# Side-chain replacements in a minibinder against precorrin-2 dehydrogenase

The target is precorrin-2 dehydrogenase from Urinicoccus.

Target sequence: MKYYPISIDSTDKKVLVLGGGQIASRKIKSLLRGEFEIYVLAEDFDQDLVDLVRLYPHRLHLKGQVLRKDFVFMGYDLLVIATGDPDLNQAMEDYAKTKKILYVRCDKRGDSSFIMEKILQRGPIHGSLSSDGLSPTLTMLIGQEVQDFLEGYDLEKLDLLTQVRDKLMDLDPQDRSQIVKDLFKQDKDAVKKYLEEKNEDQTRDPEEQPSSGSDPASGQDA

Starting binder sequence: MDDLNSEELSDEEREAVKKRLESKGLDEIIEKIRAEYDVEDSDPDIRRTGDRLFLLIFQSKKKDAEPYRFFLQEKSDGSLKLLRA

Backbone model:
């Protein structure tokens, strides 16, 4: 596998996108799933991209500009090369290599230093799928099946299970893991009840006393 | 806070931009917007984001309503393209 899958921390990261057409729009929609600030330089912008600005006015920034082969820039963590001009795209790749900027070429020319994989997500769980470009069609078909499988999980239940784990950080990791595993097999209402009981227990004195002003609910087993 | 990360124009820049865009049909676009949307008759504010993308901001006739915003793209063929922000 040429492109090794890793996660990058997108918080406070800046992405420069060169191009404003449909290819750029698709890449930007994917980037917006993170916390990136995105700057788009293009001479021409599709309405679809302007619609995204309306949804993300503080994170997606358009700049109408003619791009030339001698264009230079600083202060970006990632570069997305998505213009319709292969010669311009090559010049931008050459610049990025010289400055050791991580870049992706969205046309059919040159090697990229990173790729944007298909993102699969259900609530707090996410991953990615790629074939290194060997079969975009298989990636799309298999990816849809995996996404459909993920949609089978109840979103509220998954969110509640992450909250349960946060309430168990005082336990040994093995004990915490076993409780989450047991709750995963139960319905959403059982997880809600456990979380409510755990919240009540954390507001009590260290010793449970019948006279301490809380009514001990059942469900002291985990 | 910048309005959609746009730049305010100096009085000189604004007049130069206005003259350039007027030669390409800005007045007709403004009148079309005034006919289609409930905006005040006052001149819209014109801001810039880059050399060829402008933000037109029209005040609503309805008090306390949000202004209407449009991107105005100056294309290489000399035409103007209007996009609703």
């Amino acid at each position: 596998m040429k492109y090794y899958p890793i996660s990058i921390d997108s918080t406070d990261k800046k992405v420069l996108v060169l191009g404003g057409g449909q290819i750029a729009s698709r890449k930007i929609k994917s980037l917006l799933r993170g916390e990136f600030e995105i700057y788009v330089l293009a001479e021409d912008f599709d309405q679809d991209l302007v619609d995204l600005v309306r949804l993300y006015p503080h994170r997606l920034h358009l700049k109408g500009q003619v791009l030339r082969k001698d264009f230079v820039f600083m202060g970006y963590d990632l570069l997305v090369i998505a213009t319709g001009d292969p010669d311009l795209n090559q010049a931008m790749e050459d610049y990025a290599k010289t400055k050791k900027i991580l870049y992706v070429r969205c046309d059919k020319r040159g090697d990229s230093s990173f790729i944007m994989e298909k993102i699969l997500q259900r609530g707090p769980i996410h991953g990615s799928l790629s074939s290194d470009g060997l079969s975009p069609t298989l990636t799309m078909l298999i990816g849809q099946e995996v996404q459909d499988f993920l949609e089978g999980y109840d979103l509220e239940k998954l969110d509640l299970l992450t909250q349960v784990r946060d309430k168990l950080m005082d336990l040994d990791p093995q004990d915490r893991s076993q409780i989450v595993k047991d709750l995963f097999k139960q319905d959403k209402d059982a997880v809600k009840k456990y979380l409510e009981e755990k919240n009540e227990d954390q507001t009590r004195d260290p010793e449970e006393q019948p006279s301490s002003g809380s009514d001990p609910a059942s469900g002291q087993d985990a | 806070m910048d309005d959609l990360n746009s730049e305010e124009l100096s009085d000189e820049e604004r007049e130069a931009v206005k003259k350039r865009l007027e030669s390409k049909g800005l007045d007709e676009i403004i009148e079309k917007i005034r006919a289609e949307y409930d905006v005040e008759d006052s001149d819209p504010d014109i801001r810039r984001t880059g050399d060829r993308l402008f933000l037109l901001i029209f005040q609503s006739k309805k008090k306390d309503a949000e202004p209407y915003r449009f991107f105005l793209q100056e294309k290489s063929d000399g035409s103007l393209k209007l996009l609703r922000a």

All structures and outcomes described here come from computational predictions of the interface, not from measurements.

## Threonine in place of Arg52

With threonine in place of Arg52, in a binder loop, the design is a better predicted binder. Both residues form a backbone hydrogen bond with target Gly64. Arginine also rests against target Val66, whereas threonine hydrogen-bonds to the backbone of target Gln65. That short polar link may outweigh the loss of binder Thr49's bond to the target's Leu62 backbone. This variant becomes the template, the design on which further replacements are made.

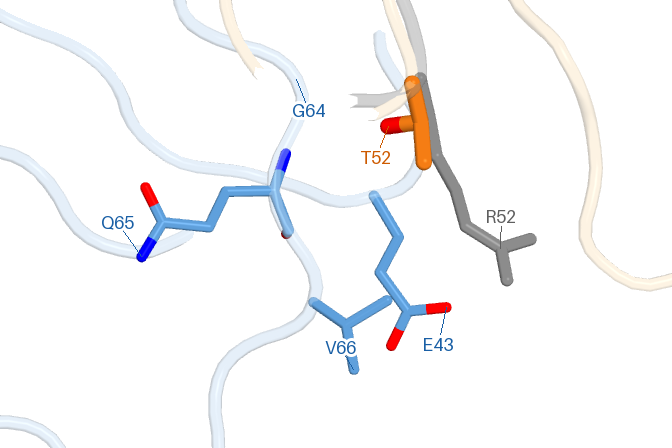
Threonine (orange) in place of binder Arg52 (gray), with target Glu43, Gly64, Gln65 and Val66 in blue. Each close-up shows one of several predicted models, with close polar atoms joined by dashes; a bond that most other predictions lack is treated as absent in the text.

## Tryptophan in place of Gln73

Tryptophan in place of Gln73, on the binder's third strand, ranks far worse. Glutamine hydrogen-bonds to target Asp44 and the backbone of target Glu43 and Phe45, while the variant cannot be placed reliably on the target. A bulky indole probably cannot reproduce the amide's bonds to this loop. The template keeps Gln73.

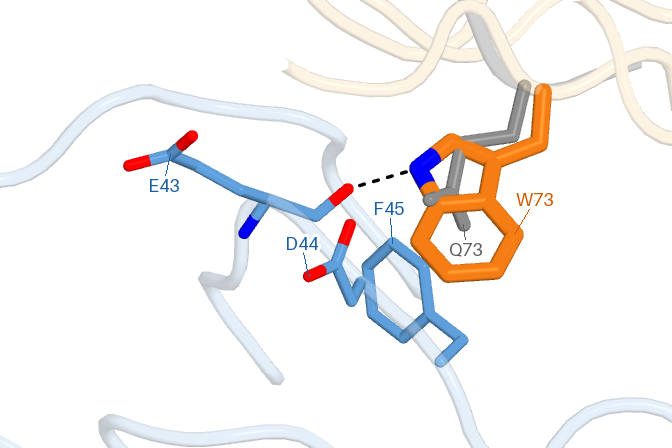
Tryptophan in place of binder Gln73, with target Glu43, Asp44 and Phe45.

## Asparagine in place of Thr49

Asparagine in place of Thr49, on the binder's first strand, is predicted to improve binding. It keeps the backbone pairing with target Gly64 and restores the hydrogen bond to the target's Leu62 backbone, plausibly because its amide reaches farther than threonine's hydroxyl. Asn49 joins the template.

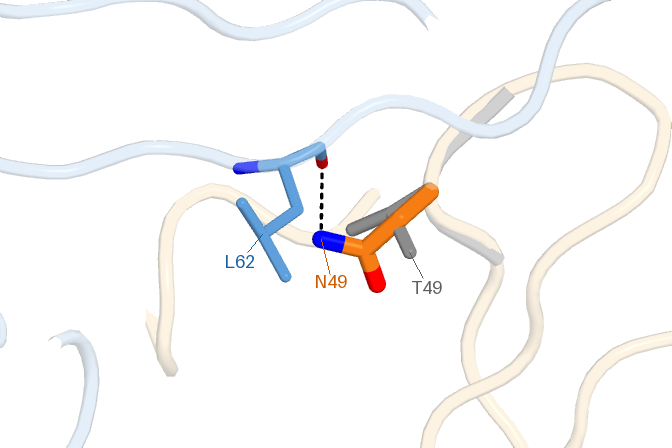
Asparagine in place of binder Thr49, with target Leu62.

## Aspartate in place of Asn5, phenylalanine in place of Leu83

Aspartate in place of Asn5 and phenylalanine in place of Leu83 are together strongly disfavored by the calculation. In the template, loop residue Asn5 touches target His61, and Leu83 on the fourth strand nestles among target Phe45, Gln47 and Val50. The variant has no dependable bound arrangement. Crowding by the ring or the new charge could be responsible, and neither replacement is kept.

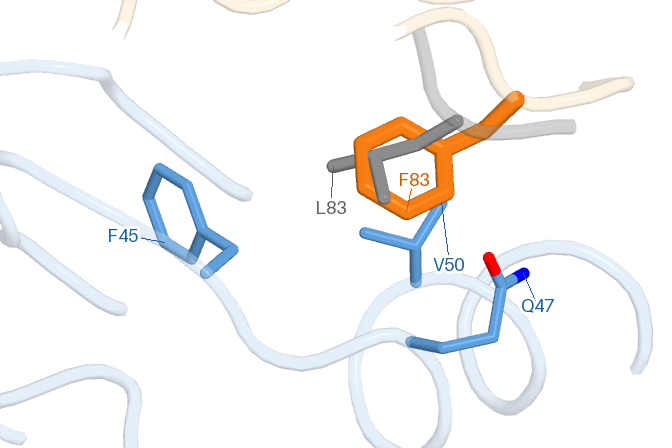
Phenylalanine in place of binder Leu83, with target Phe45, Gln47 and Val50.

## Glutamine in place of Thr52, methionine in place of Phe71

Glutamine in place of Thr52, combined with methionine in place of Phe71, gives a much poorer predicted binder. The template's Thr52 bonds to the target backbone, and its third-strand Phe71 meets target Val50. Losing either the short hydroxyl side chain or the rigid ring might matter, but the variant's position on the target is too uncertain to tell. The template stands.

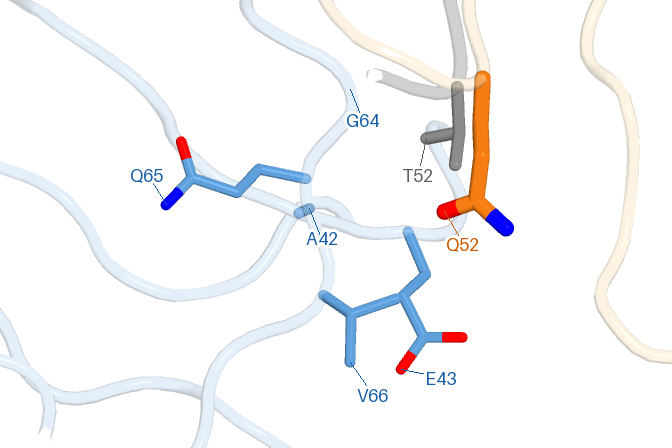
Glutamine in place of binder Thr52, with target residues including Gly64, Gln65 and Val66.

## Proline in place of Asp51, valine in place of Ala85

The variant with proline in place of Asp51 and valine in place of Ala85 ranks better. In the binder loop, proline, which has no backbone NH, trades a hydrogen bond with target Gly64 for contact with target Gln65. At the binder's C-terminus, valine's larger nonpolar side chain settles against target Val50 and Arg54, which alanine only grazes. Binder Met1 also gains contact with target Arg54 and Pro57. Closer packing may explain the gain, though neither replacement can be credited alone. Both enter the template.

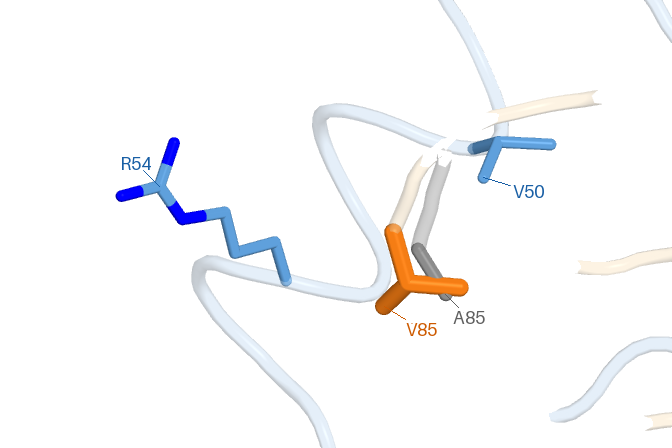
Valine in place of binder Ala85, with target Val50 and Arg54.

## Arginine in place of Ser76

Arginine in place of Ser76, in a binder loop, leaves predicted binding about the same. Serine hardly reaches target Glu43, while arginine lies against it and forms a salt bridge. The cost of ordering and desolvating a long, charged side chain may cancel the attraction. Ser76 stays.

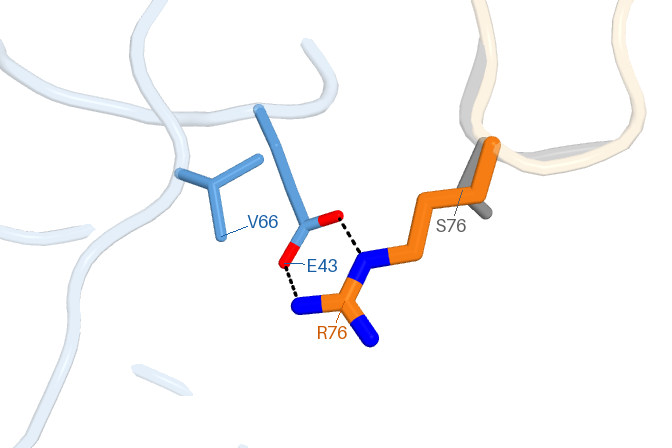
Arginine in place of binder Ser76, with target Glu43 and Val66.

## Alanine in place of Ser76, asparagine in place of Arg84

Together, alanine in place of Ser76 and asparagine in place of Arg84 are predicted to weaken binding. Their own contacts do not explain this: binder residue 76 still only brushes target Glu43, and residue 84, on the fourth strand, keeps its backbone bond to target Gln47. However, neighboring binder Val85 loses contact with target Val50 and Arg54, a possible indirect cause. The pair is dropped.

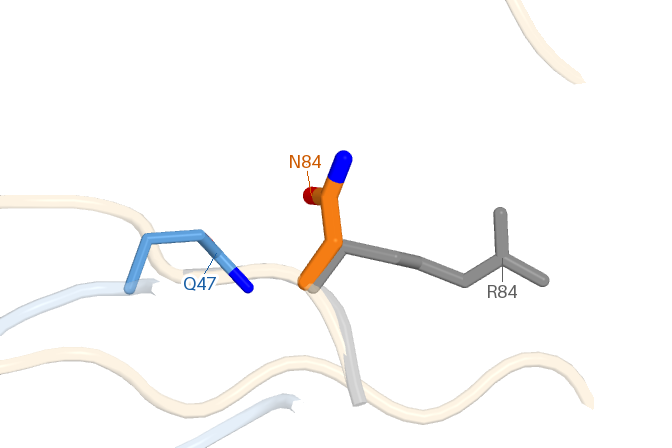
Asparagine in place of binder Arg84, with target Gln47.

## Methionine in place of Leu4, arginine in place of Leu83

Methionine in place of Leu4 with arginine in place of Leu83 ranks far worse. The template's Leu4, in a loop, lies against target Val53 and Pro57, and its Leu83 against target Phe45, Gln47 and Val50. No trustworthy complex emerges for the variant. A charge on that largely nonpolar patch is a plausible cause, although methionine may contribute. Both leucines remain.

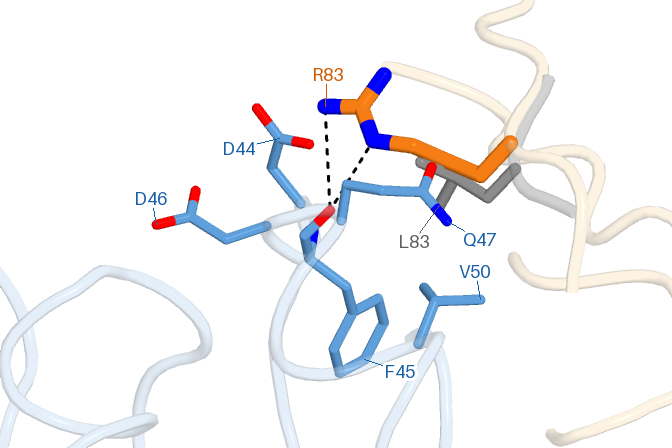
Arginine in place of binder Leu83, with target residues including Phe45, Gln47 and Val50.

## Tyrosine in place of Thr52

Tyrosine in place of Thr52 is predicted to impair binding. Backbone pairing with target Gly64 survives, but threonine's additional hydrogen bonds, now to the backbone of both Gly64 and Gln65, give way to packing against target Gln65 and Val66. Binder Pro51 also loses touch with target Gln65. Packing seems a poor substitute for those bonds, and the template retains threonine.

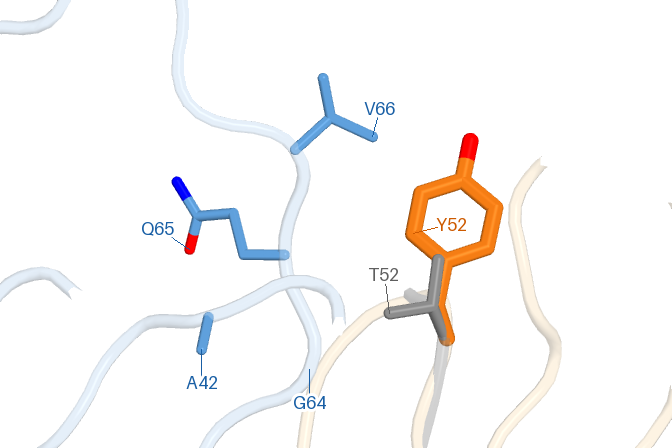
Tyrosine in place of binder Thr52, with target Ala42, Gly64, Gln65 and Val66.

## Arginine in place of Thr52

Returning to arginine in place of Thr52 makes a poorer predicted binder. Arginine keeps the backbone pairing and leans on target Gly64 and Gln65, but lacks threonine's extra hydrogen bonds. This supports the inference that a hydroxyl held close to the binder's main chain suits this site. Thr52 stays.

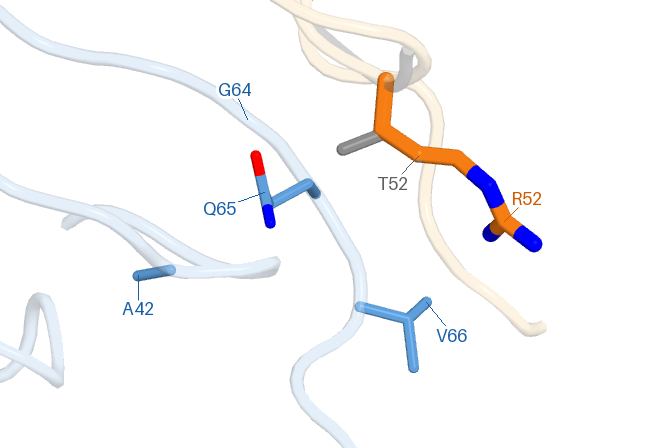
Arginine in place of binder Thr52, with target Ala42, Gly64, Gln65 and Val66.

## Valine in place of Asn49

The calculation disfavors valine in place of Asn49. The main chain still pairs with target Gly64, but a hydrocarbon side chain cannot hydrogen-bond to the target's Leu62 backbone, which probably accounts for the decline. Binder Leu53 also shifts its contact from target Leu62 to Gly64. The template is unchanged.

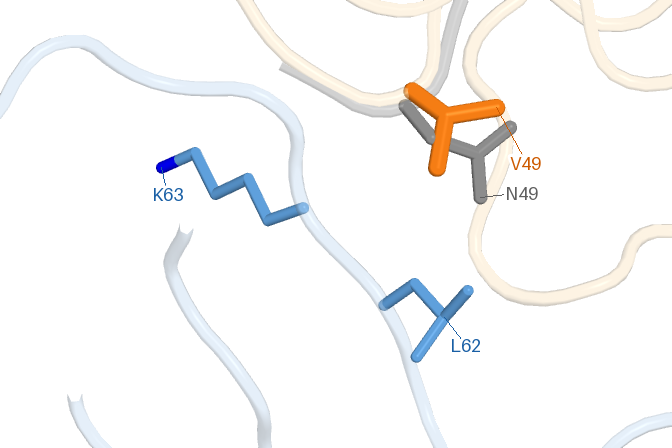
Valine in place of binder Asn49, with target Leu62 and Lys63.

## Tyrosine in place of Asn49

Tyrosine in place of Asn49 is predicted to weaken binding greatly. Like valine, it keeps the bond to target Gly64 and loses the one to Leu62. In addition, binder Met1 separates from target Arg54 and Pro57, and binder Leu4 from target Val53. The large ring may disturb the seating of the binder's N-terminus, which would explain the steeper fall. Asn49 is retained.

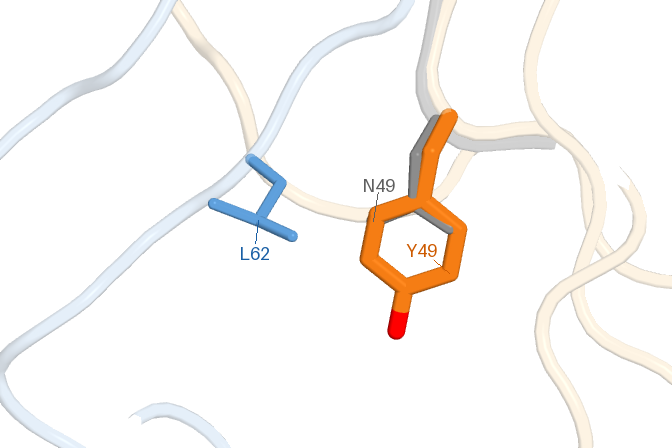
Tyrosine in place of binder Asn49, with target Leu62.

## Valine in place of Phe71, threonine in place of Gln73

With valine in place of Phe71 and threonine in place of Gln73, the design is a far poorer predicted binder. The template's Phe71 spans target Val50 and Leu62, while its Gln73 bonds to target Asp44 and the Phe45 backbone. The shorter side chains may fail to reach these partners, but the variant docks too uncertainly to show this or to separate the replacements. Neither is adopted.

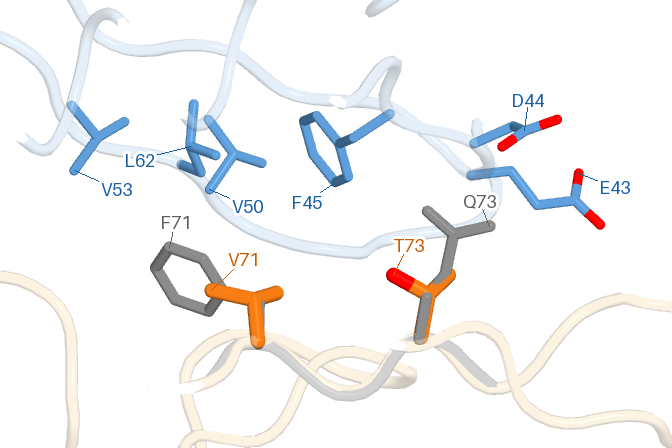
Valine in place of binder Phe71 and threonine in place of Gln73, overlaid on the template's pose, with target residues including Asp44, Phe45, Val50 and Leu62.

## Histidine in place of Pro51, valine in place of Lys81

Histidine in place of Pro51 plus valine in place of Lys81 is heavily disfavored by the calculation. Histidine exchanges contact with target Gln65 for a backbone bond to Gly64. On the binder's fourth strand, lysine's salt bridge to target Asp44 and bond to the Phe45 backbone vanish, and valine finds no lasting partner. Binder Gln73 loses its bond to target Asp44, and binder Phe71 and Val85 lose target Leu62 and Val50, respectively. Gains elsewhere, including a salt bridge from binder Lys75 to target Asp44, apparently cannot compensate. Both replacements are discarded.

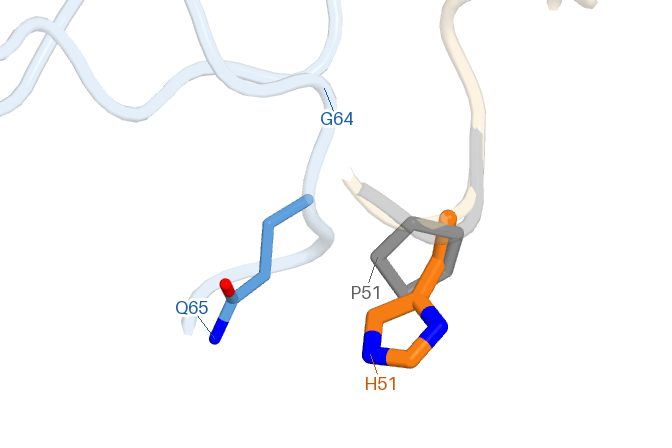
Histidine in place of binder Pro51, with target Gly64 and Gln65.

## Lysine in place of Pro51, asparagine in place of Gln73

Lysine in place of Pro51 with asparagine in place of Gln73 ranks about level with the template. Lysine makes the same contact exchange as histidine, hinting that the previous variant suffers mainly from losing Lys81. Asparagine gives up target Asp44 but bonds to the backbone of target Glu43 and Phae45, so a shorter amide seems tolerable in this pairing. The template stays as it is.

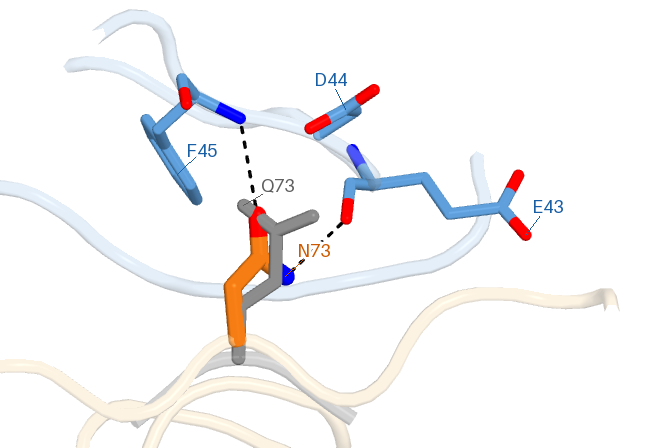
Asparagine in place of binder Gln73, with target Glu43, Asp44 and Phase45.

## The resulting design and what the target wants

The best design overall carries Asn49, Pro51, Thr52 and Val85. It ranks far better than the starting binder, and its interface is predicted with confidence.

Final binder sequence: MDDLNSEELSDEEREAVKKRLESKGLDEIIEKIRAEYDVEDSDPDIRRNGPTLFLLIFQSKKKDAEPYRFFLQEKSDGSLKLLRV

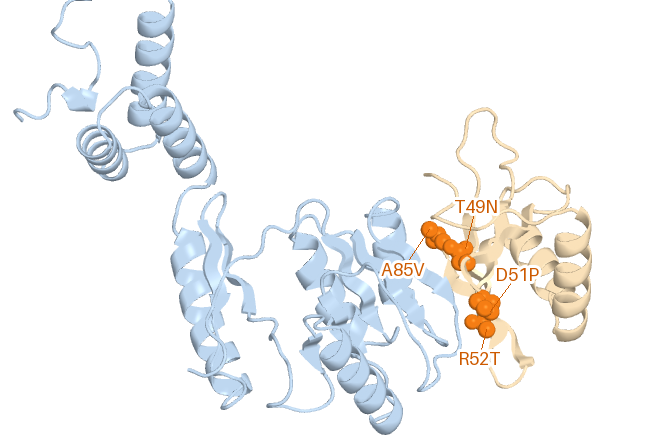
The final complex, with the target pale blue, the binder pale orange and side chains that differ from the start as orange spheres.

Along the target backbone from Leu62 to Gln65, the predictions favor compact hydrogen-bonding side chains: asparagine at binder position 49 and threonine at 52. At the target loop holding Asp44 and Phe45, they favor an amide at binder position 73 and, probably, a positive charge at 81.

The favored design also covers the target's nonpolar surface. Binder Leu53, Phe71 and Leu83 meet the patch formed by target Phe45, Val50 and Leu62, while binder Met1, Leu4 and Val85 extend the packing to target Val53, Arg54 and Pro57. Val85 is favored together with Pro51, and the support for Leu4, Phe71 and Leu83 likewise comes only from paired replacements.

The predictions argue against large aromatic rings at binder positions 49, 52 and 73, valine at 49 and arginine at 52. Less certainly, they disfavor extra bulk or charge at 83 and losing the ring at 71. An added salt bridge to target Glu43 brings no clear predicted benefit.